Designing a nanobody against a LAGLIDADG homing endonuclease

An asparagine sits at the heart of this helical binding site, a polar side chain among leucine, valine and isoleucine neighbours, with charged residues around the edge. It belongs to the target, a homing endonuclease LAGLIDADG domain-containing protein from the Parcubacteria group. The binder is a nanobody of 125 residues. All structures here are modelled, so every effect on binding is a prediction, not a measurement.

Target sequence: MGSRPNKLNLAYIAGFLDGDGSLMLQVKRRSDIKKGWRLMATICFYQDSHHDKPLYWIRKQLDIGYISKRNDNITELRINGFEQIGQILEELLPFLRFKKRQARKMIKCLNFLLVKGKNLGKQDCEKIIDYLQSVQNLNYRSHHKRTRKDLLKIFGLTP

Starting nanobody: QVQLVESGGGSVQAGGSLRLSCAASGKLILVLYLGWFRQAPGKEREGVAALDRVDGDTYYADSVKGRFTVSLDNAKNTVYLQMNSLKPEDTALYYCAAKLISDGITIDPSKYDYWGQGTQVTVSA

Here is the predicted structure of the unmutated complex.
């Protein structure tokens, strides 16, 4: 087990996430796998590429993530992985202000997915759709929201 | 993959207070609820209180509402049961337990997956 960031560093990272980050829970259609879809959870931190040094510090503190520079002068630190994100969000949760509700919903979804693993029945998939909608509805500026009808279709739950 | 260790039990006179502690460790991302249960001699194990580890929502048996409070210290991964206005009928072996998935009644002992060894609470008249 690697070293944990102290409470002061966690509070700083949570403040950064509240201001210049995002929590995303997304479903992707996948024709290359039998069930036809894949879930992805993402924590992303953003910064102007001319002032992106704090993202490298955050990655070092969390000991995870990939940093990339976009062609529009934005640097991203992206973190994926259900268990990893769940653990990070649980540590940040006491210090989050603006994204606390979204983080709670995401943690509960990740808990559900980790416990169920590959044993997902119809009712389980319906619960996942509820989580996806909850997280999407809590994004302040989201302009792309899938309808429940679309989500049911992706999960193969429409006759 | 989850370990639970209770402490804080003991003897107290009726009307008194005790605070039980339960330290949780292991793969806690799997745990949705932490709960307190009790078993008096000759009786079945019953739910006392539970807490949603993520939302902080709390649940209580009717017999303890207003007297007992469950709370969580996230930094220490420790759940507490503050027991006030204790009565002789509260005498029991108290257990901490962890529930992985939300199903059924939140304080139903048959739905909990991991259990501590228990701590004795004795309330004298």
């Amino acid at each position: 087990m690697g070293s944990r960031p102290n409470k002061l560093n966690l509070a700083y990272i949570a403040g950064f996430l509240d201001g210049d980050g995002s929590l995303m829970l997304q479903v992707k259609r996948r024709s290359d796998i039998k069930k036809g879809w894949r879930l992805m959870a993402t924590i992303c931190f953003y910064q102007d590429s001319h002032h992106d040094k704090p993202l490298y510090w955050i990655r070092k503190q969390l000991d995870i993530g990939y940093i990339s520079k976009r062609n529009d002068n934005i640097t991203e630190l992206r973190i994926n992985g259900f268990e990893q994100i769940g653990q990070i969000l649980e540590e940040l949760l006491p210090f989050l202000r603006f994204k606390k509700r979204q983080a709670r919903k995401m943690i509960k979804c990740l808990n559900f997915l980790l416990v169920k693993g590959k044993n997902l029945g119809k009712q389980d998939c319906e619960k996942i759709i509820d989580y996806l909608q909850s997280v999407q509805n809590l994004n302040y500026r989201s302009h792309h929201k899938r309808t429940r009808k679309d989500l049911l279709k992706i999960f193969g739950l429409t006759p | 993959q989850v370990q639970l260790v209770e402490s804080g039990g003991g003897s107290v006179q009726a009307g008194g207070s005790l605070r039980l502690s339960c330290a949780a460790s292991g793969k806690l991302i799997l745990v949705l609820y932490l709960g307190w249960f009790r078993q008096a001699p000759g009786k079945e194990r019953e739910g006392v209180a539970a807490l949603d580890r993520v939302d902080g929502d709390t649940y209580y048996a009717d017999s303890v509402k207003g007297r007992f409070t469950v709370s969580l210290d996230n930094a220490k991964n420790t759940v507490y049961l503050q027991m006030n206005s204790l009565k002789p009928e509260d005498t029991a072996l108290y257990y901490c337990a962890a529930k992985l998935i939300s199903d059924g009644i939140t304080i139903d002992p048959s739905k909990y997956d991991y259990w501590g060894q228990g701590t004795q609470v004795t309330v004298s008249a």

Numbering runs sequentially along each chain and follows no antibody scheme. The asparagine is target N111, which starts out making backbone hydrogen bonds with binder I29 and L30 in CDR1, the first binding loop. Nearby, binder K27 pairs with target E83. In CDR2, R53 pairs with target E90, binder D52 and D55 pair with target K108, and V54 rests against target R104, I107 and K108. In CDR3, L100 and I101 lie on target V115. Each mutant is made from, and compared with, the baseline, meaning the best design so far.

What happens to binding in the L30Y+L100K+I101W mutant?

Prediction: It likely goes up, and this becomes the baseline. Y30 gives up target V115 but keeps N111 and L114, and now packs against and hydrogen bonds to E83. K100 lies on target V115 as leucine did. The larger W101 leaves that valine to reach target F112 and K127, with a hydrogen bond to Y131 and a backbone one to N111. Both aromatics offer a broad surface plus a polar group, which may suit this mixed patch, though no change can be credited alone.

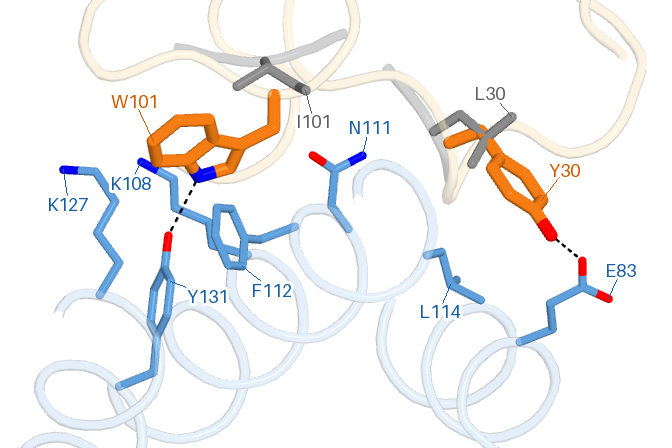
I101W and L30Y, with old side chains gray, new ones orange, and target residues including E83, N111, F112 and Y131 blue. Throughout, dashed lines are the polar contacts of just the one model drawn; only those that persist from model to model count as bonds in the text.

Which label fits Y33I+D52E+I105V: beneficial, detrimental or neutral?

Prediction: Beneficial, and all three changes join the baseline. Binder positions 33 in CDR1 and 105 in CDR3 have no lasting target contact before or after, and E52 only grazes target K108, where aspartate made a salt bridge. Elsewhere, binder I29 gains packing against target I107 and N111, binder L32 meets N111 too, and W101 loses target K127. The loops may settle differently, but the changed residues' own contacts do not explain the gain.

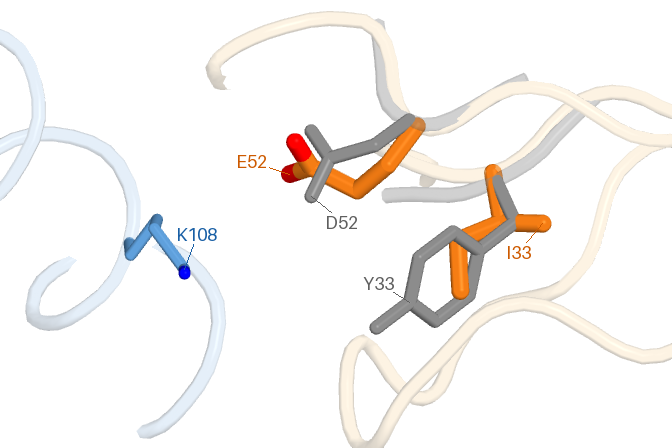
D52E and Y33I, shown with target K108.

Is the K27S+L32Y+E52D mutant expected to be a stronger binder?

Prediction: No, it is far weaker, and the baseline stands. The mutant cannot be placed reliably on the target, so its contacts are unknown. Uncharged serine cannot reproduce the salt bridge from K27 to target E83, and tyrosine may crowd the spot where L32 meets target I107, K108 and N111. Binder E52 had little contact to lose.

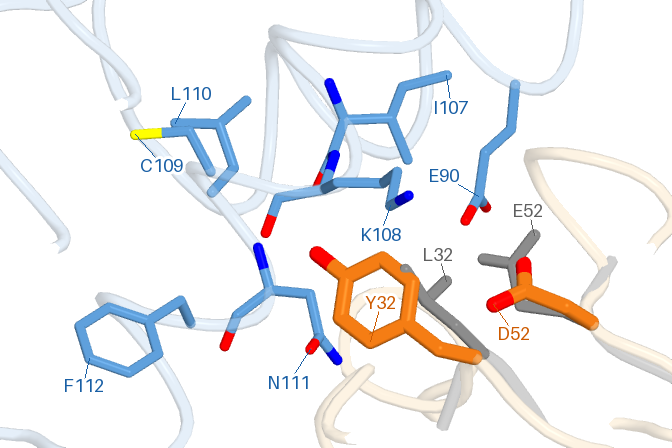
L32Y and E52D, laid onto the baseline pose near target I107, K108 and N111.

Is the L28I mutant predicted to bind the target more strongly?

Prediction: No, it appears to bind more weakly, so L28 stays. Either side chain only brushes target E90, yet over in CDR3, K100 loses a backbone hydrogen bond to target N111 and W101 loses its packing against target V115. Isoleucine branches closer to the backbone, which might reshape CDR1 and shift how the nanobody sits.

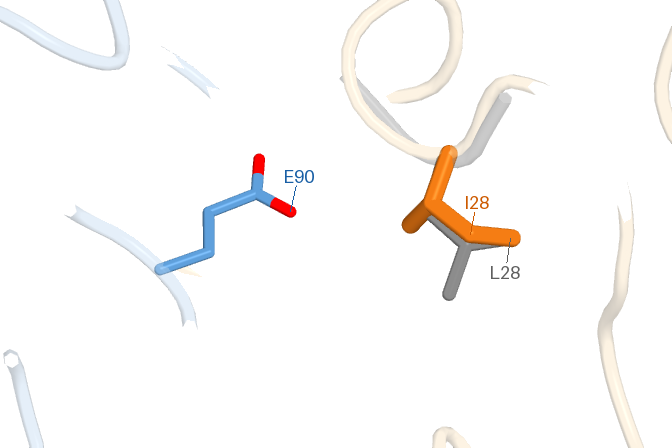
L28I beside target E90.

Should L28F+Y30F+S102D be avoided?

Prediction: Yes, expected binding drops sharply, and the changes are discarded. No dependable bound arrangement emerges. In the baseline, Y30 hydrogen bonds to target E83 and binder S102 to target N111. Phenylalanine lacks the tyrosine hydroxyl, and aspartate replaces the serine hydroxyl with a charged group that cannot ordinarily donate a hydrogen bond. Either could matter, as could the added bulk at 28, where leucine just skims target E90.

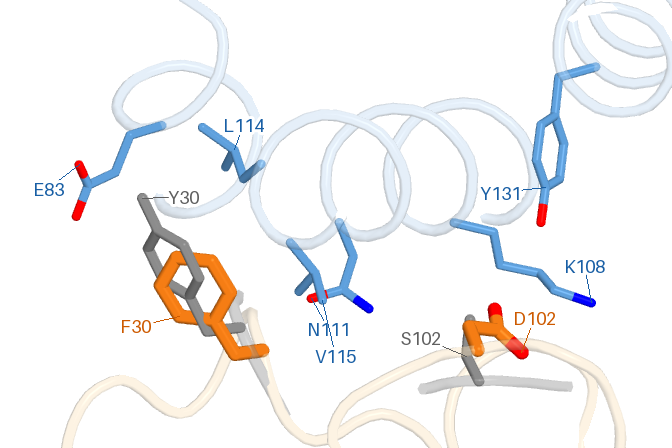
Y30F and S102D, with target E83, N111 and L114.

Can I order I29Y+L32F+V54T without worrying about losing binding?

Prediction: No, binding likely drops a long way, and the baseline is kept. The mutant's position on the target is uncertain. Binder I29 had nestled among target G86, I107, L110, N111 and L114, while binder L32 and V54 covered the area around target I107 and K108. Aromatic rings may be too large here, and threonine brings a hydroxyl to a spot where valine offered only hydrocarbon.

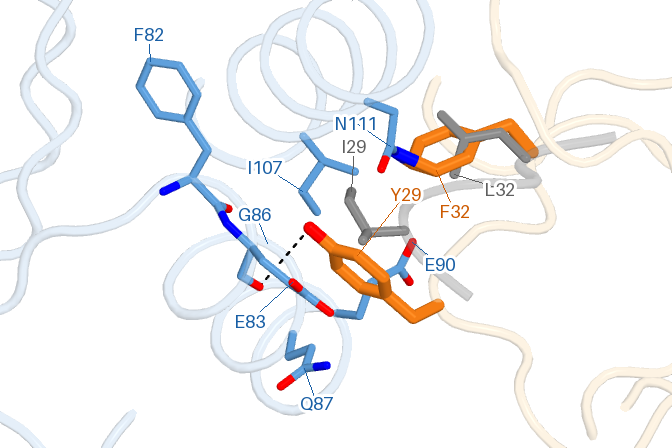
I29Y and L32F near target G86, E90, I107 and N111.

What happens to binding with K27R+I29F+Y30F?

Prediction: It likely goes far down, and none of the changes is kept. R27 preserves the salt bridge to target E83. F29 loses target I107 and spreads onto Q87 and E90. F30 still lies against target E83 and L114, but without the hydrogen bonds to E83 and N111. In CDR3, K100 loses its backbone bond to target N111, and W101 trades target V115 and K116 for K108. The new packing apparently cannot make up for what is lost.

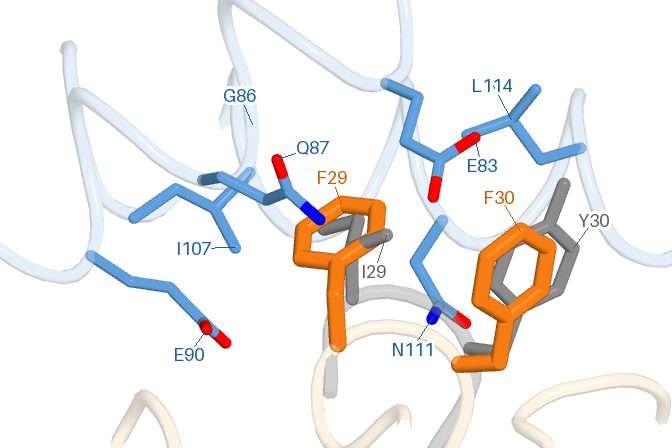
I29F and Y30F among target E83, Q87, E90, N111 and L114.

Is L28K+W101Y+S102T best labelled beneficial, detrimental or neutral?

Prediction: Detrimental, so the baseline is unchanged. K28 makes fuller contact with target E90 than leucine did, Y101 keeps target V115 and K116, and T102 keeps the hydrogen bond to target N111. Binder N74 even gains a bond to the backbone of target E90. The visible cost is the backbone bond from K100 to target N111, which explains the result only in part at best.

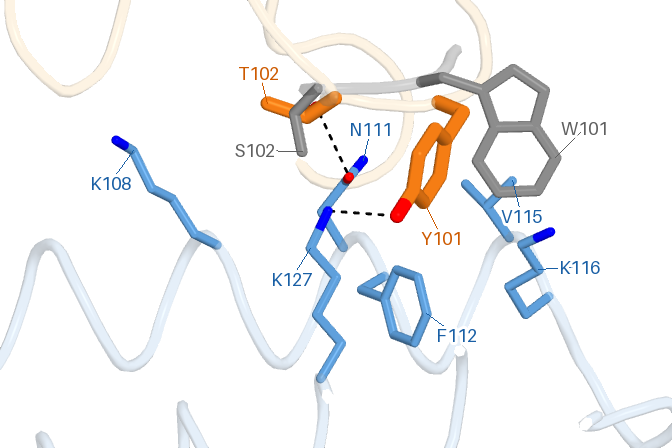
W101Y and S102T, with target N111, V115 and K116.

Does I29L+R53L+D55L make a stronger predicted binder?

Prediction: No, a much weaker one, and it is set aside. There is no trustworthy bound structure to inspect. Leucines cannot replace the salt bridges from R53 to target E90 and from D55 to target K108, which is a plausible cause. The different branching of L29 may also fit less well between target G86 and L114.

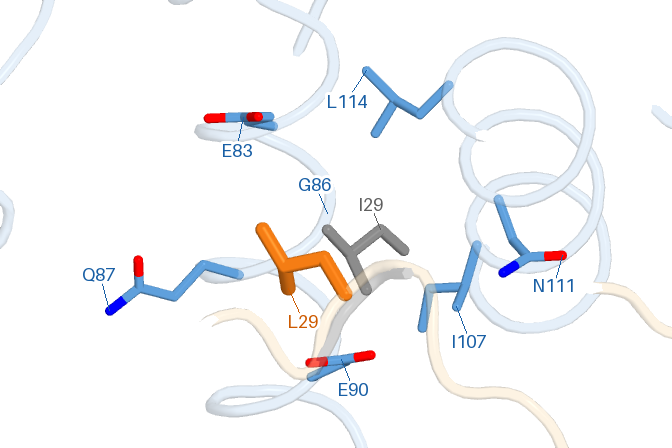
I29L, laid onto the baseline pose near target G86, N111 and L114.

Is the K99L mutant predicted to bind more strongly?

Prediction: Yes, it appears to, and it becomes the baseline. Neither residue at this CDR3 position stays in contact with the target. Elsewhere, E52 gains a salt bridge to target K108 and W101 regains target K127. In exchange, I29 loses target I107, L32 eases off target K108, and Y30 loses its backbone bond to target N111. The benefit seems indirect, perhaps because a hydrophobic residue supports the loop better.

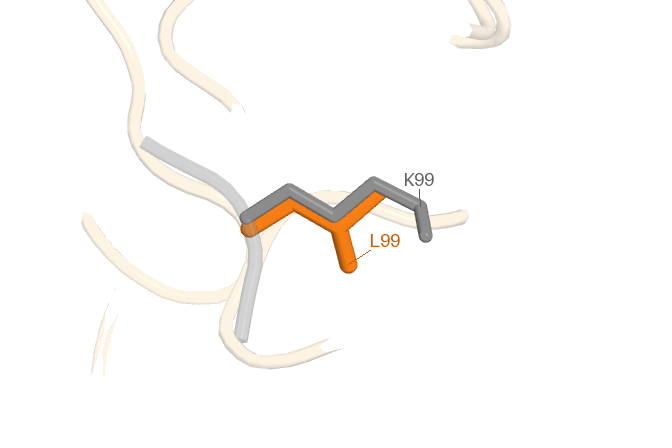
K99L, with no target residue close enough to be drawn.

Should I steer clear of L32Q+R53K+W101P?

Prediction: Yes, modelled binding falls steeply, and the baseline holds. Position 32 remains only lightly engaged, and K53 keeps the salt bridge to target E90. P101 touches target N111 and V115 but no longer reaches F112 and K127. Although Y30 picks up target V115, E52 loses target K108 and K100 loses its backbone bond to target N111. A small, rigid proline may both cover less surface and distort CDR3, though its effect is not isolated.

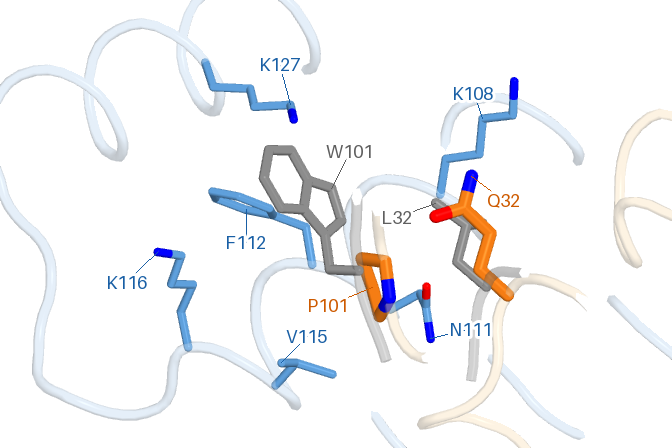
W101P and L32Q near target N111, F112, V115 and K127.

Can I order D55N and expect to keep binding?

Prediction: No, binding likely drops, so D55 stays. Aspartate forms a salt bridge with target K108, whereas asparagine merely grazes target R104 and K108. Because the two side chains are almost the same size, the comparison points to the negative charge as the useful feature.

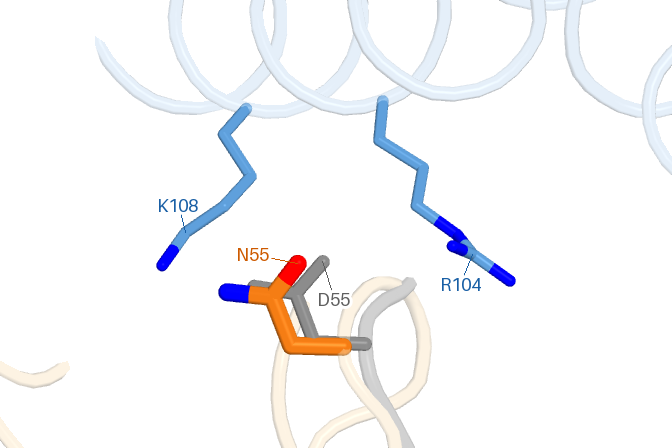
D55N beside target R104 and K108.

What does I29F+Y30L+L32Y do to binding?

Prediction: It likely lowers it greatly, and the mutant is dropped. No convincing placement on the target is found. Leucine at 30 cannot make the tyrosine's hydrogen bond to target E83. Rings replace I29, which fitted against target G86, N111 and L114, and the lightly engaged binder L32, so crowding of CDR1 is another possible cause.

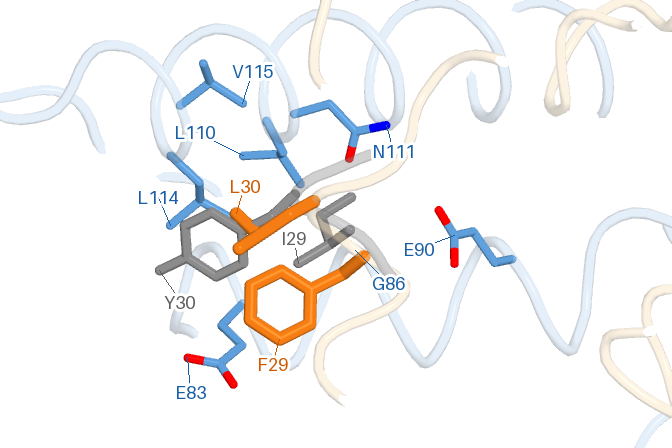
I29F and Y30L, with target E83, G86, N111 and L114.

Which label suits L28R+D55S+W101Y: beneficial, detrimental or neutral?

Prediction: Strongly detrimental, and the baseline remains. The mutant's bound position is unresolved. Serine removes the charge that paired D55 with target K108, and tyrosine may cover target F112, V115 and K127 less well than binder W101. Binder L28 had hardly any contact with target E90, and the effect of arginine there is unknown.

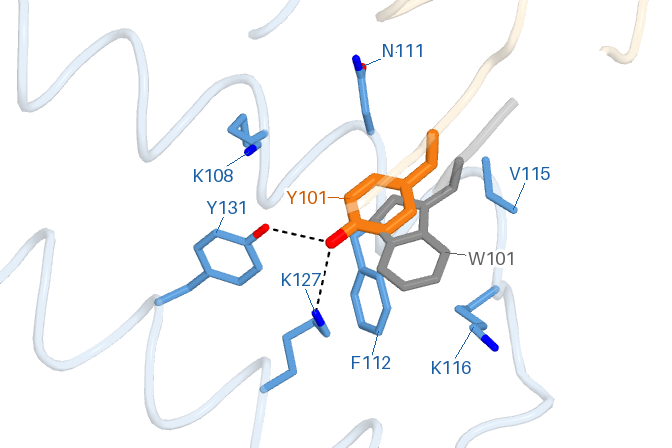
W101Y near target F112, V115 and K127.

Is the I29H+Y30F+E52D mutant expected to be a stronger binder?

Prediction: No, it is far weaker, and nothing carries forward. H29 hydrogen bonds to target E83 but leaves G86, N111 and L114, giving up the backbone bond to N111 as well. F30 loses target E83 and keeps L114. D52 retains the salt bridge to target K108, binder L32 gains packing on that lysine, and V54 gains a backbone bond to target R104. The lost contacts thus suggest trouble at positions 29 and 30, without separating them.

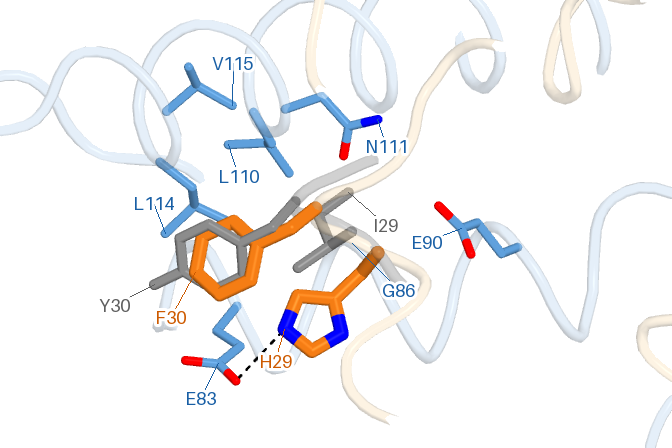
I29H and Y30F, with target E83, G86, N111 and L114.

Is the V54A mutant predicted to bind the target more strongly?

Prediction: No, it appears to bind more weakly, so V54 stays. Alanine keeps target K108 and gains a backbone hydrogen bond to R104, but loses the valine's packing against R104 and I107. A lone methyl group is probably too small for this spot.

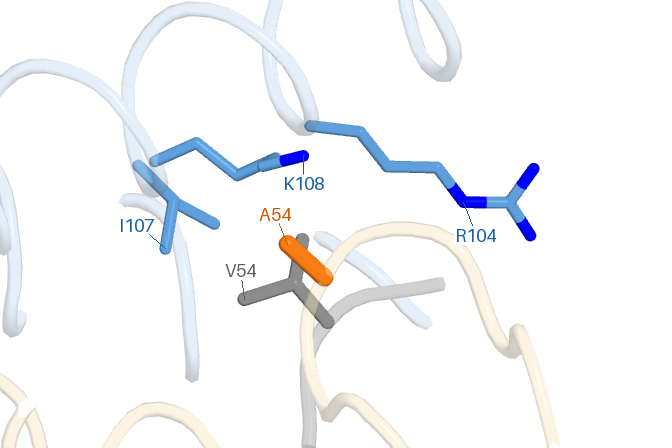
V54A beside target R104, I107 and K108.

Should I29Y be avoided?

Prediction: Yes, computed binding drops heavily, and I29 stays. Tyrosine hydrogen bonds to target E83 and lies against E83, Q87 and L114, but loses G86 and N111, including the backbone bond. With no other change involved, this suggests that the bulky, hydroxyl-tipped ring cannot sit where isoleucine does.

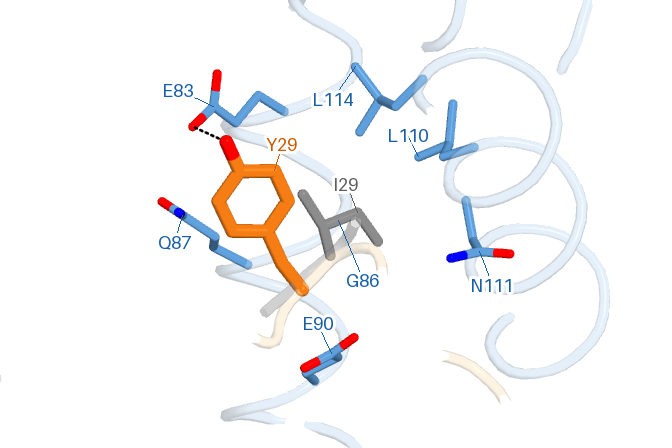
I29Y among target E83, G86, Q87, N111 and L114.

The best design overall is the K99L baseline, which carries L30Y+Y33I+D52E+K99L+L100K+I101W+I105V. It is predicted to bind far better than the start, and its interface is modelled with confidence.

Final nanobody: QVQLVESGGGSVQAGGSLRLSCAASGKLIYVLILGWFRQAPGKEREGVAALERVDGDTYYADSVKGRFTVSLDNAKNTVYLQMNSLKPEDTALYYCAALKWSDGVTIDPSKYDYWGQGTQVTVSA

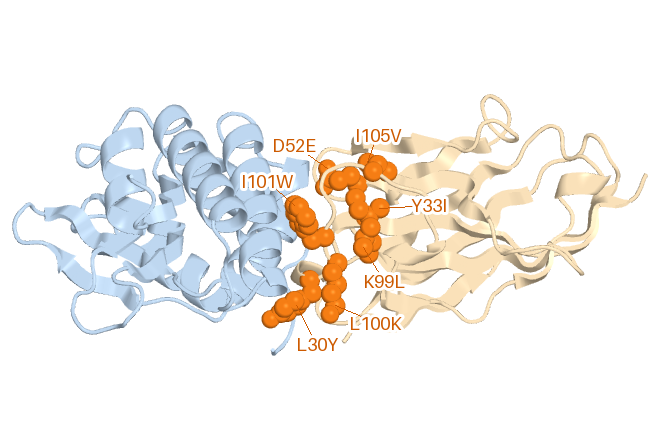
The final complex, with the target pale blue, the binder pale orange, and side chains that differ from the start as orange spheres.

What does this target want from a binder? In CDR1, the predictions favor a compact, branched I29 against target G86, N111 and L114, with a positive charge at 27 and the Y30 hydroxyl facing target E83. In CDR2, they favor acidic residues at 52 and 55 for target K108, a basic one at 53 for target E90, and valine at 54 against target R104 and I107. In CDR3, the favored design has leucine at 99, a backbone bond from K100 to target N111, and the broad W101 ring across target F112, V115 and K127, although that tryptophan is never tested alone.

The clearest predicted risks are tyrosine at 29, loss of the charge at 55, a smaller side chain at 54 and isoleucine at 28. Other rings at 29 or 32, removal of the Y30 hydroxyl and replacement of W101 also look worth avoiding, but that evidence comes only from mutants with several changes.